Interviewer: The target is an XRE family transcriptional regulator from Clostridium perfringens: MIMKINNKEYIDKVNELRMLRKRLKLSLKQVGENLNISRSALSQFEAFRATLSNENIKKYERLLEKIQTYR

The starting antibody Fv, numbered sequentially along each chain, is: VH: EVQLVESGGSVVQPGRALRLSCAASGITDDENLDYWVRQAPGKGLEWLGVIKSDGSDKYYADSVKGRFTISRDNSKNTLYLQMNSLRIEDTAVYYCAKETMPFFKVQFGLDVWGQGTTVTVSS VL: QSVLTQPRSVSGSPGQSVTISCTGTSSDIGDYYGVSWYQQHPGKAPKFMIYDDSKRPSGVPDRFSGSKSGNTASLIISGLQAEDEADYYCSSQLTDVIIVFGGGTQLTVL

In silico complex, binder last:
């Protein structure tokens, strides 16, 4: 589990990812299949009940950025 | 299945212009990126540029920036490469390629390629 | 010069394994977008073989595999067949739209 250094910055990042996912109309299942992360882990991450590794947070960002670029 | 066919390659003199076309067929949507890539005789692959499917945002390699222009006509499902001020080093096979998202799976790579069209720049 | 360095040629015998390397700087082959690999037979268009360092597109045989460690990506071909004789290119995405290719590697099956 990765320690949070800045709660506001972390909360803002998670909210930005969740809102962008929803704007792109992507389900947690679709994100999970692309990232090889369970739907449950992503749900808990977006609900602030668990964290993802820094690597997986970056992969989530790059996935959403790429899908946004296609559209 | 998406298929790409390039056309417009010919023999031209240095300083001339040429327009290449890339016709797409099969099921296509607006969730992809279109690329031009070239290959000089006996050499490797060289990325030239990319355009988004809606015709916005275009990016070019430094080697062709200012001389080449990528465009699309979505009513014809056709990608274009306008090549101006051609040089001998532009002699190559020119490929169009797509980065697609089959079944909402992002592949981060060029999964569809045309067969290529040959441009020869010679005096 | 290509920013991604590949050996000029490699060779192997039928049934053996070969590895083709692709090396760049951390900025050219970093963690964010991954490396892809393309196979090109003479006179043919490139074929998409590996993406995101190690994933295979549908229809690519599992004897083709990829990996990345540090700034070096590798294409591994096991159980070499005569039809594997081709040129192989690595590619890295530098941004969501900008890509670079390696210089290519000629594989000979002896």
């Amino acid at each position: 589990m990765i320690m949070k250094i800045n709660n506001k910055e972390y909360i803002d990042k998670v909210n930005e990812l969740r809102m962008l996912r929803k704007r792109l109309k992507l389900s947690l299942k679709q994100v999970g299949e692309n990232l090889n992360i369970s739907r449950s882990a992503l749900s808990q991450f977006e609900a602030f009940r668990a964290t993802l590794s820094n690597e997986n947070i970056k992969k989530y960002e790059r996935l959403l950025e790429k899908i946004q670029t296609y559209r | 299945e998406v298929q790409l066919v390039e056309s417009g390659g010919s023999v031209v003199q240095p300083g001339r212009a040429l327009r290449l076309s890339c016709a797409a067929s099969g099921i296509t949507d607006d969730e992809n990126l279109d690329y031009w890539v070239r290959q000089a005789p006996g050499k490797g692959l060289e990325w030239l540029g990319v355009i988004k499917s809606d015709g916005s945002d275009k990016y070019y390699a430094d080697s062709v920036k200012g001389r080449f222009t990528i465009s699309r006509d979505n009513s014809k499902n056709t990608l274009y490469l306008q090549m101006n001020s051609l040089r001998i080093e532009d002699t190559a096979v020119y490929y169009c390629a797509k980065e697609t998202m089959p079944f909402f799976k992002v592949q981060f790579g060029l999964d569809v390629w045309g067969q290529g069209t040959t441009v020869t720049v010679s005096s | 010069q290509s920013v991604l360095t590949q050996p000029r040629s490699v060779s192997g015998s039928p049934g053996q394994s070969v590895t083709i390397s692709c090396t760049g700087t951390s900025s050219d082959i970093g963690d964010y977008y991954g490396v892809s690999w393309y196979q090109q037979h003479p006179g043919k268009a490139p074929k998409f073989m590996i993406y995101d360092d190690s994933k295979r597109p549908s229809g690519v045989p599992d004897r083709f595999s990829g990996s990345k460690s540090g700034n070096t990506a590798s294409l591994i071909i096991s159980g070499l067949q005569a039809e594997d004789e081709a040129d192989y290119y690595c590619s890295s995405q530098l941004t969501d739209v900008i890509i670079v290719f390696g210089g290519g590697t000629q594989l000979t099956v002896l």

Designer: All structures and binding changes here are computed predictions, not laboratory measurements.

Interviewer: What about glycine in place of heavy Phe104 and threonine in place of light Asp96?

Designer: Phe104's backbone hydrogen-bonds to target Asn34; Asp96 bonds to target Lys66 and Thr69 but sits against Glu65. The modelled interaction gets stronger, making this the running best. Those bonds survive, and heavy Lys52 now reaches target Arg71's backbone. Removing the repulsion with Glu65 may help, though neither substitution is isolated.

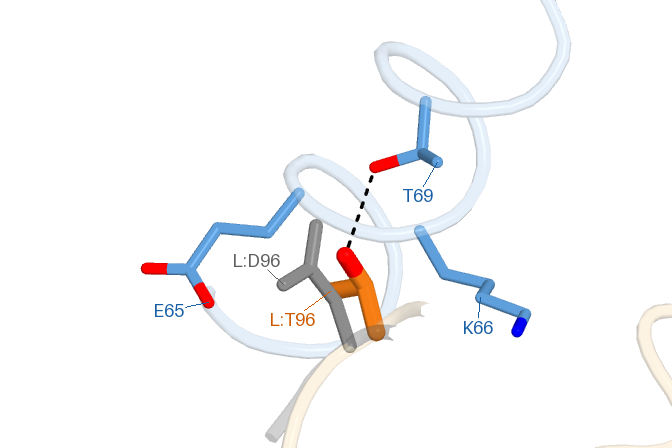
Threonine in place of light Asp96 near target Glu65, Lys66 and Thr69, with old side chains gray, new orange and target residues blue. These views use one predicted model apiece and draw its polar contacts as dashes; the discussion ignores those that don't recur across predictions.

Interviewer: Tyrosine in place of heavy Val106, with leucine in place of light Val97?

Designer: Val106 nestles against target Leu63, Lys66, Ile67 and Tyr70; Val97 grazes Thr69. The pair is predicted to be deleterious. No reliable pose emerges, perhaps because tyrosine fits valine's niche poorly.

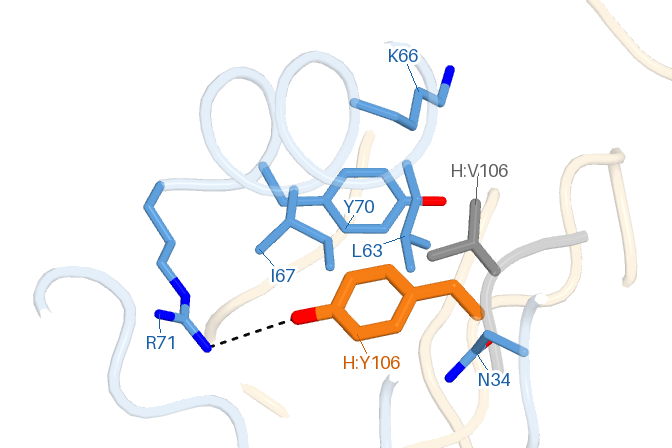
Tyrosine in place of heavy Val106, near target Leu63, Ile67 and Tyr70.

Interviewer: Leucine in place of heavy Phe108, alanine in place of light Thr96 and threonine in place of light Val97?

Designer: Phe108 rests on target Lys66, Thr96 bonds to Lys66 and Thr69, and Val97 skims Thr69. This is a predicted loss. Leucine still meets Lys66 and Thr97 meets Thr69, but alanine lacks the Thr69 bond and heavy Val106 leaves Lys66. Thinner packing may be responsible.

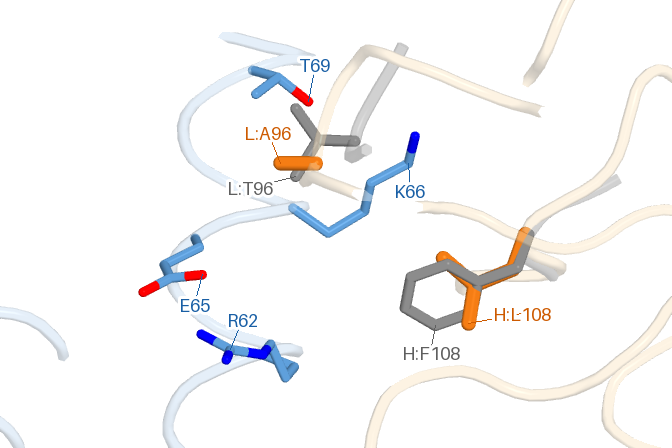
Alanine in place of light Thr96 and leucine in place of heavy Phe108, near target Lys66 and Thr69.

Interviewer: Isoleucine in place of heavy Asp30, plus tryptophan in place of heavy Leu33?

Designer: Asp30 brushes target Tyr70, while Leu33 lies against Thr69 and Tyr70. The modelled interaction weakens. The pose is uncertain, but tryptophan may be too bulky there.

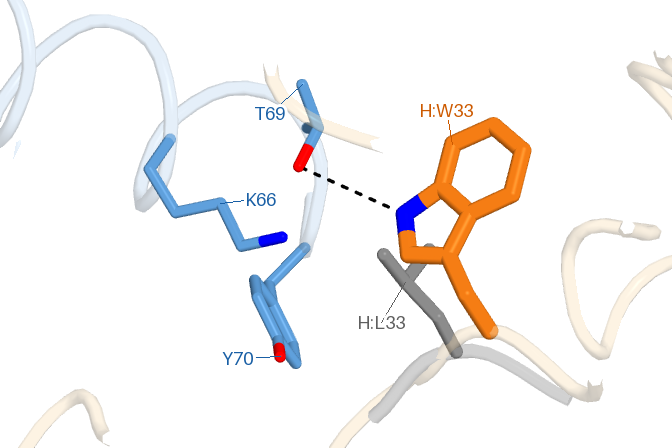
Tryptophan in place of heavy Leu33, near target Thr69 and Tyr70.

Interviewer: Leucine in place of heavy Met101 and alanine in place of heavy Val106?

Designer: Both original residues contact target Tyr70, and Val106 also covers Leu63, Lys66 and Ile67. The predicted loss is large. No dependable pose results; alanine may underfill that hydrophobic patch.

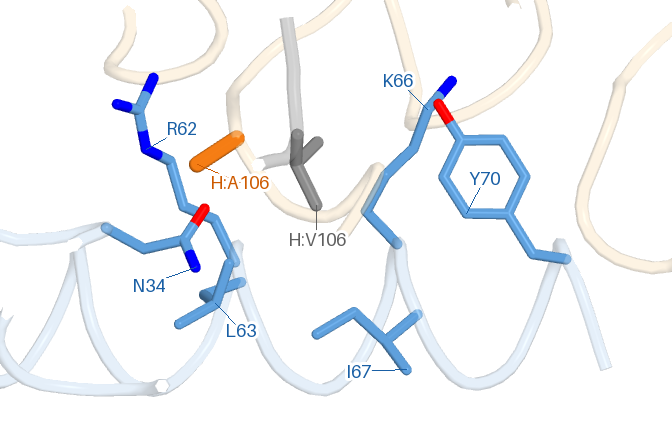
Alanine in place of heavy Val106, overlaid on the earlier pose near target Leu63, Ile67 and Tyr70.

Interviewer: In the light chain, phenylalanine in place of Tyr32 and glutamine in place of Gly34?

Designer: Tyr32 touches target Lys58 and bonds to Arg62 and Glu65; Gly34 hardly reaches Arg62. The mutant is predicted to be neutral. Phenylalanine has no lasting contact, but light Gln34 and Gln93 now bond to Arg62, possibly compensating.

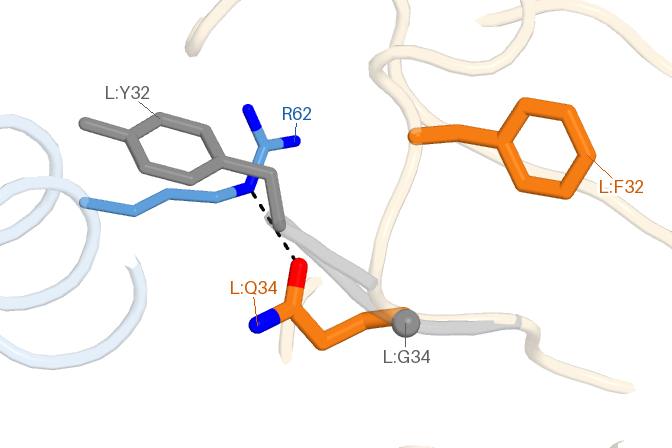
Phenylalanine in place of light Tyr32 and glutamine in place of light Gly34, in the new pose near target Arg62.

Interviewer: Glutamine in place of heavy Glu31, with tyrosine in place of heavy Leu33?

Designer: Glu31 forms a salt bridge with target Arg71, and Leu33 contacts Thr69 and Tyr70. The modelled interaction gets much weaker. With the pose unresolved, lost charge and ring bulk are both plausible causes.

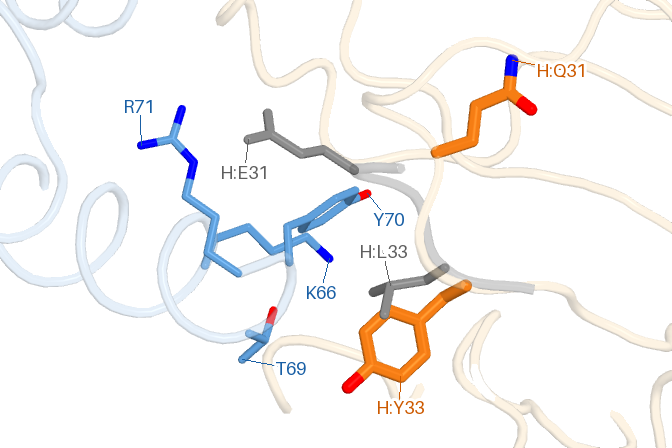
Tyrosine in place of heavy Leu33 and glutamine in place of heavy Glu31, near target Tyr70 and Arg71.

Interviewer: Leucine in place of heavy Phe108, alongside proline in place of light Tyr33?

Designer: These residues lean on target Lys66 and Arg62, respectively. The combination is predicted to be very harmful. There is no trustworthy pose; it may strip aromatic cover from both long side chains, or proline may distort the loop.

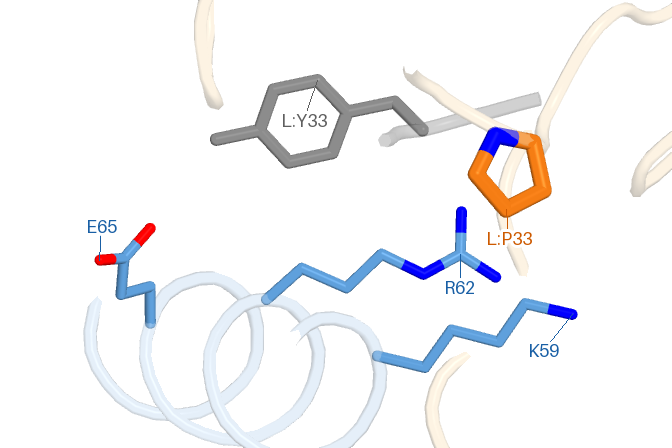
Proline in place of light Tyr33, overlaid on the earlier pose near target Arg62.

Interviewer: Valine in place of heavy Glu99 and threonine in place of heavy Lys105?

Designer: Glu99 salt-bridges target Lys66 and hydrogen-bonds to Tyr70; Lys105 only grazes target Glu33 and Asn34. A large loss is predicted. The pose is unclear, but valine's side chain can make neither of glutamate's bonds, a likely cause.

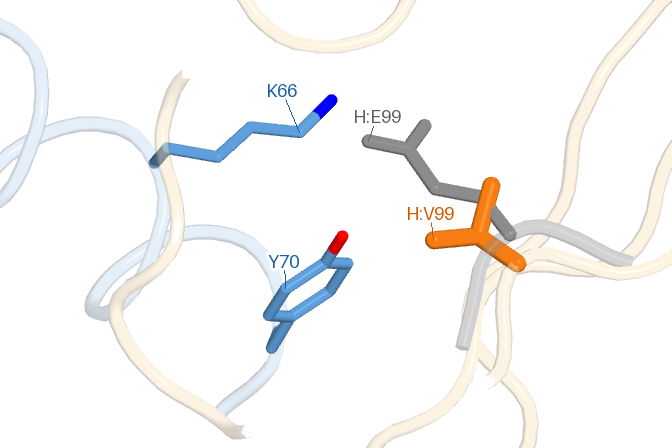
Valine in place of heavy Glu99, overlaid on the earlier pose near target Lys66 and Tyr70.

Interviewer: Phenylalanine in place of heavy Leu33, with serine in place of light Thr96?

Designer: Both original residues touch target Thr69; Leu33 also meets Tyr70, and Thr96 meets Glu65 and Lys66. This is predicted to be strongly deleterious, with no convincing pose. Every aromatic tried at heavy 33 accompanies a loss, suggesting limited room.

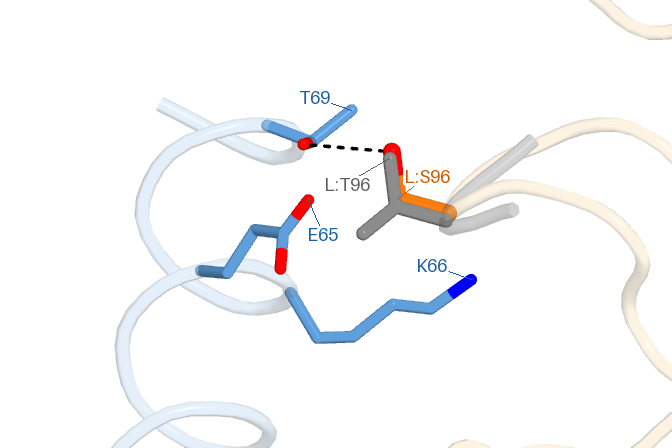
Serine in place of light Thr96, near target Glu65, Lys66 and Thr69.

Interviewer: Glutamate in place of heavy Asp34, leucine in place of light Gln93 and proline in place of light Thr96?

Designer: Asp34 has no stable contact, Gln93 bonds to target Lys66, and Thr96 to Lys66 and Thr69. The set is predicted to be harmless. The side-chain bonds go, but proline keeps the backbone bond to Lys66 and, with light Val97, presses on Thr69, perhaps making up the difference.

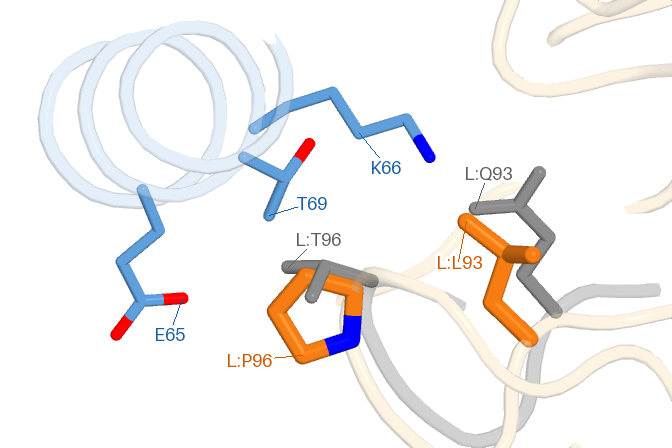
Proline in place of light Thr96 and leucine in place of light Gln93, near target Lys66 and Thr69.

Interviewer: Serine in place of heavy Asn32, tryptophan in place of heavy Phe108 and phenylalanine in place of light Gln93?

Designer: Asn32 skims target Tyr70, Phe108 rests on Lys66, and Gln93 bonds to Lys66. A large predicted gain makes this the running best. Tryptophan spans Arg62 and Lys66, light Asp31 gains a salt bridge to Arg62, and the other new residues make little contact. The broader ring plausibly suits those long, positively charged side chains.

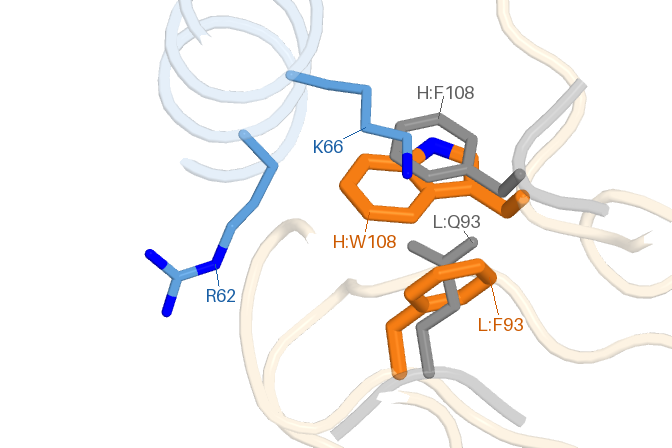
Tryptophan in place of heavy Phe108 and phenylalanine in place of light Gln93, near target Arg62 and Lys66.

Interviewer: Phenylalanine in place of heavy Trp108, with valine in place of light Thr96?

Designer: Trp108 covers target Arg62 and Lys66; Thr96 bonds to Lys66 and Thr69. The modelled interaction weakens sharply. Phenylalanine misses Arg62 and valine misses Thr69, which supports tryptophan's value without isolating it.

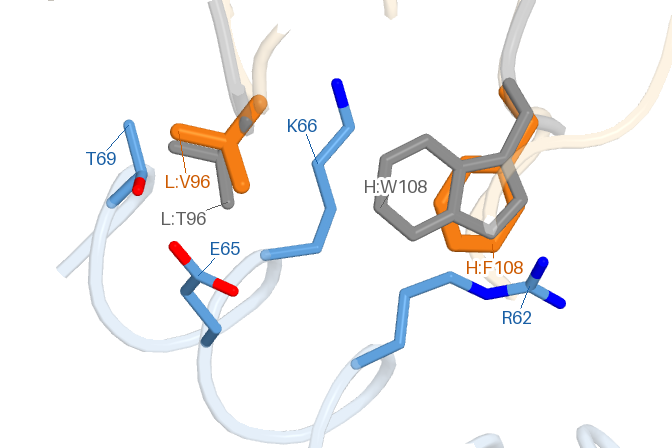
Valine in place of light Thr96 and phenylalanine in place of heavy Trp108, near target Arg62, Lys66 and Thr69.

Interviewer: Proline in place of heavy Glu99 and methionine in place of heavy Val106?

Designer: Glu99 holds target Lys66 and Tyr70, while Val106 sits against Leu63, Lys66 and Ile67. The predicted loss is severe, and no pose is credible. Losing the salt bridge and losing valine's compact fit could each contribute.

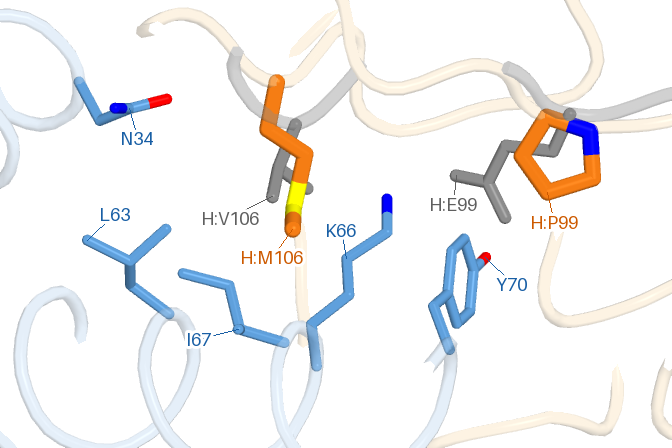
Methionine in place of heavy Val106 and proline in place of heavy Glu99, near target Leu63, Lys66 and Tyr70.

Interviewer: Aspartate in place of heavy Glu31, valine in place of light Asp31 and tryptophan in place of light Tyr32?

Designer: Glu31 pairs with target Arg71 and Asp31 with Arg62; Tyr32 now touches Glu55, Lys58 and Lys59. The result is predicted to be neutral. Aspartate preserves the Arg71 bridge. Valine and heavy Trp108 leave Arg62, but light Trp32 settles against it, perhaps standing in.

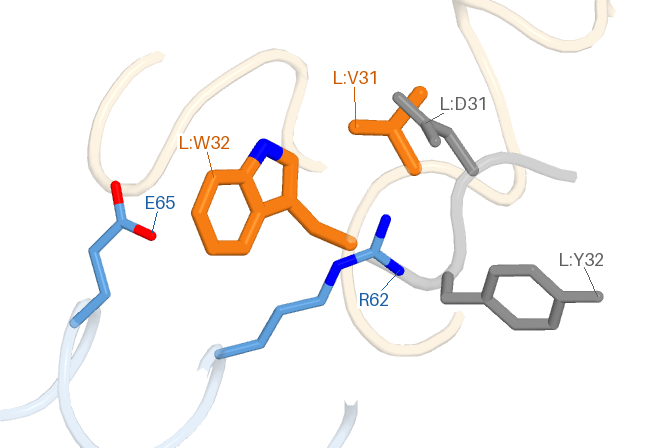
Tryptophan in place of light Tyr32 and valine in place of light Asp31, in the new pose near target Arg62.

Interviewer: Glycine in place of both heavy Ser56 and light Asp31?

Designer: Ser56 makes no regular contact; Asp31 holds target Arg62 by a salt bridge and a backbone bond. The pair is predicted to be beneficial and becomes the running best. Heavy Gly56 adds no contact and light Gly31 keeps only the backbone bond, so contacts don't explain the gain.

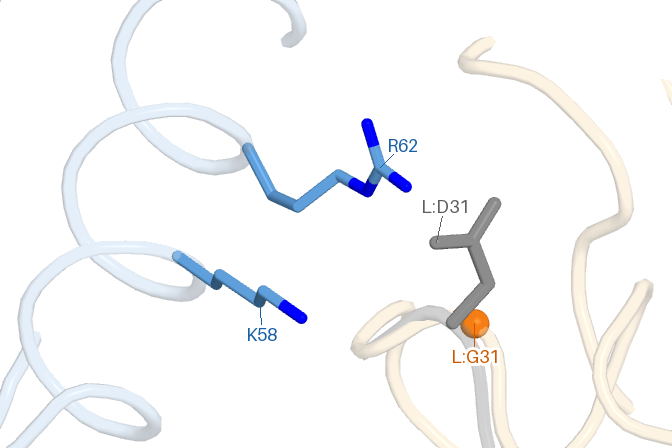
Glycine in place of light Asp31, near target Lys58 and Arg62.

Interviewer: In the heavy chain, serine in place of Lys52, lysine in place of Asp57 and aspartate in place of Phe103?

Designer: Only Lys52 consistently engages the target, bonding to the backbone of Thr69 and Arg71. The modelled interaction is about unchanged. Serine gives up those bonds, but Lys57 reaches the backbone of target Gln68 and Arg71, apparently taking over.

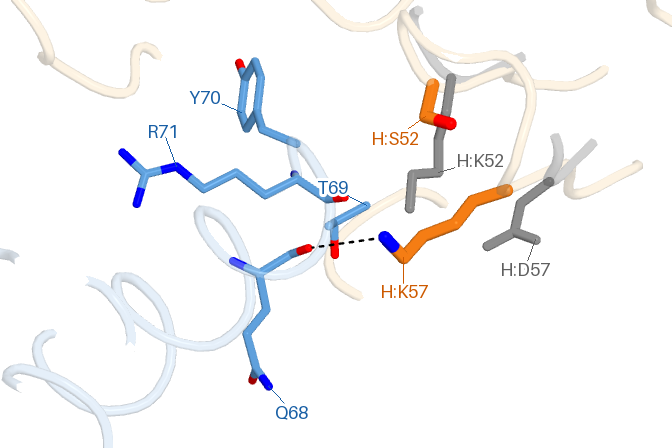
Serine in place of heavy Lys52 and lysine in place of heavy Asp57, near target Gln68, Thr69 and Arg71.

Interviewer: And just lysine in place of heavy Asp57 with aspartate in place of heavy Phe103?

Designer: Neither original residue has a persistent contact. This too is predicted to be neutral. Neither newcomer engages, suggesting Lys57 steps in only when heavy Lys52 is absent.

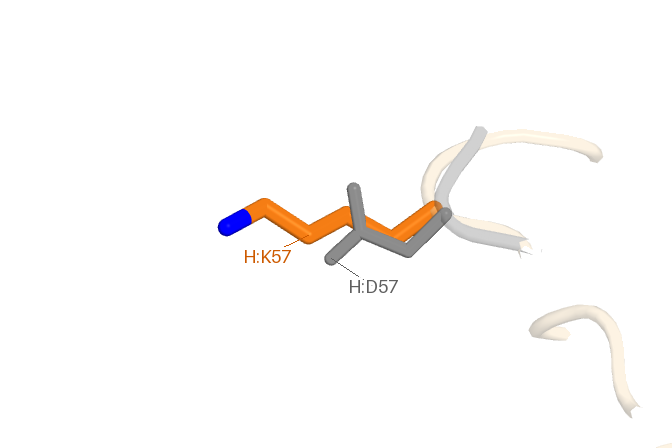
Lysine in place of heavy Asp57, with no target residue close enough to draw.

Interviewer: Which design comes out best?

Designer: The one carrying heavy Ser32, Gly56, Gly104 and Trp108 with light Gly31, Phe93 and Thr96, a large predicted gain over the start: VH: EVQLVESGGSVVQPGRALRLSCAASGITDDESLDYWVRQAPGKGLEWLGVIKSDGGDKYYADSVKGRFTISRDNSKNTLYLQMNSLRIEDTAVYYCAKETMPFGKVQWGLDVWGQGTTVTVSS VL: QSVLTQPRSVSGSPGQSVTISCTGTSSDIGGYYGVSWYQQHPGKAPKFMIYDDSKRPSGVPDRFSGSKSGNTASLIISGLQAEDEADYYCSSFLTTVIIVFGGGTQLTVL

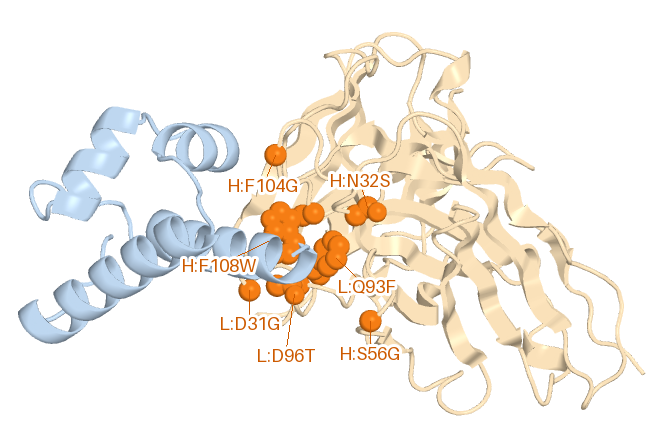
The final complex, with target pale blue, binder pale orange and side chains differing from the start as orange spheres.

Interviewer: What does this target want from a binder?

Designer: The predictions favor gripping its end, from Arg62 to Arg71. In the heavy chain, that means acids at 99 and 31 for target Lys66 and Arg71, tryptophan at 108 across Arg62 and Lys66, compact valine at 106 against Leu63 and Ile67, leucine at 33 and methionine at 101 beside Tyr70, and a lysine reaching the terminal backbone. In the light chain, they favor Tyr33 against target Arg62 and uncharged threonine at 96 beside Glu65, with proline tolerated.

They disfavor aromatics at heavy 33, resizing heavy Val106, removing heavy Glu99's charge and shrinking heavy 108. Since substitutions always come in groups, each preference remains an inference.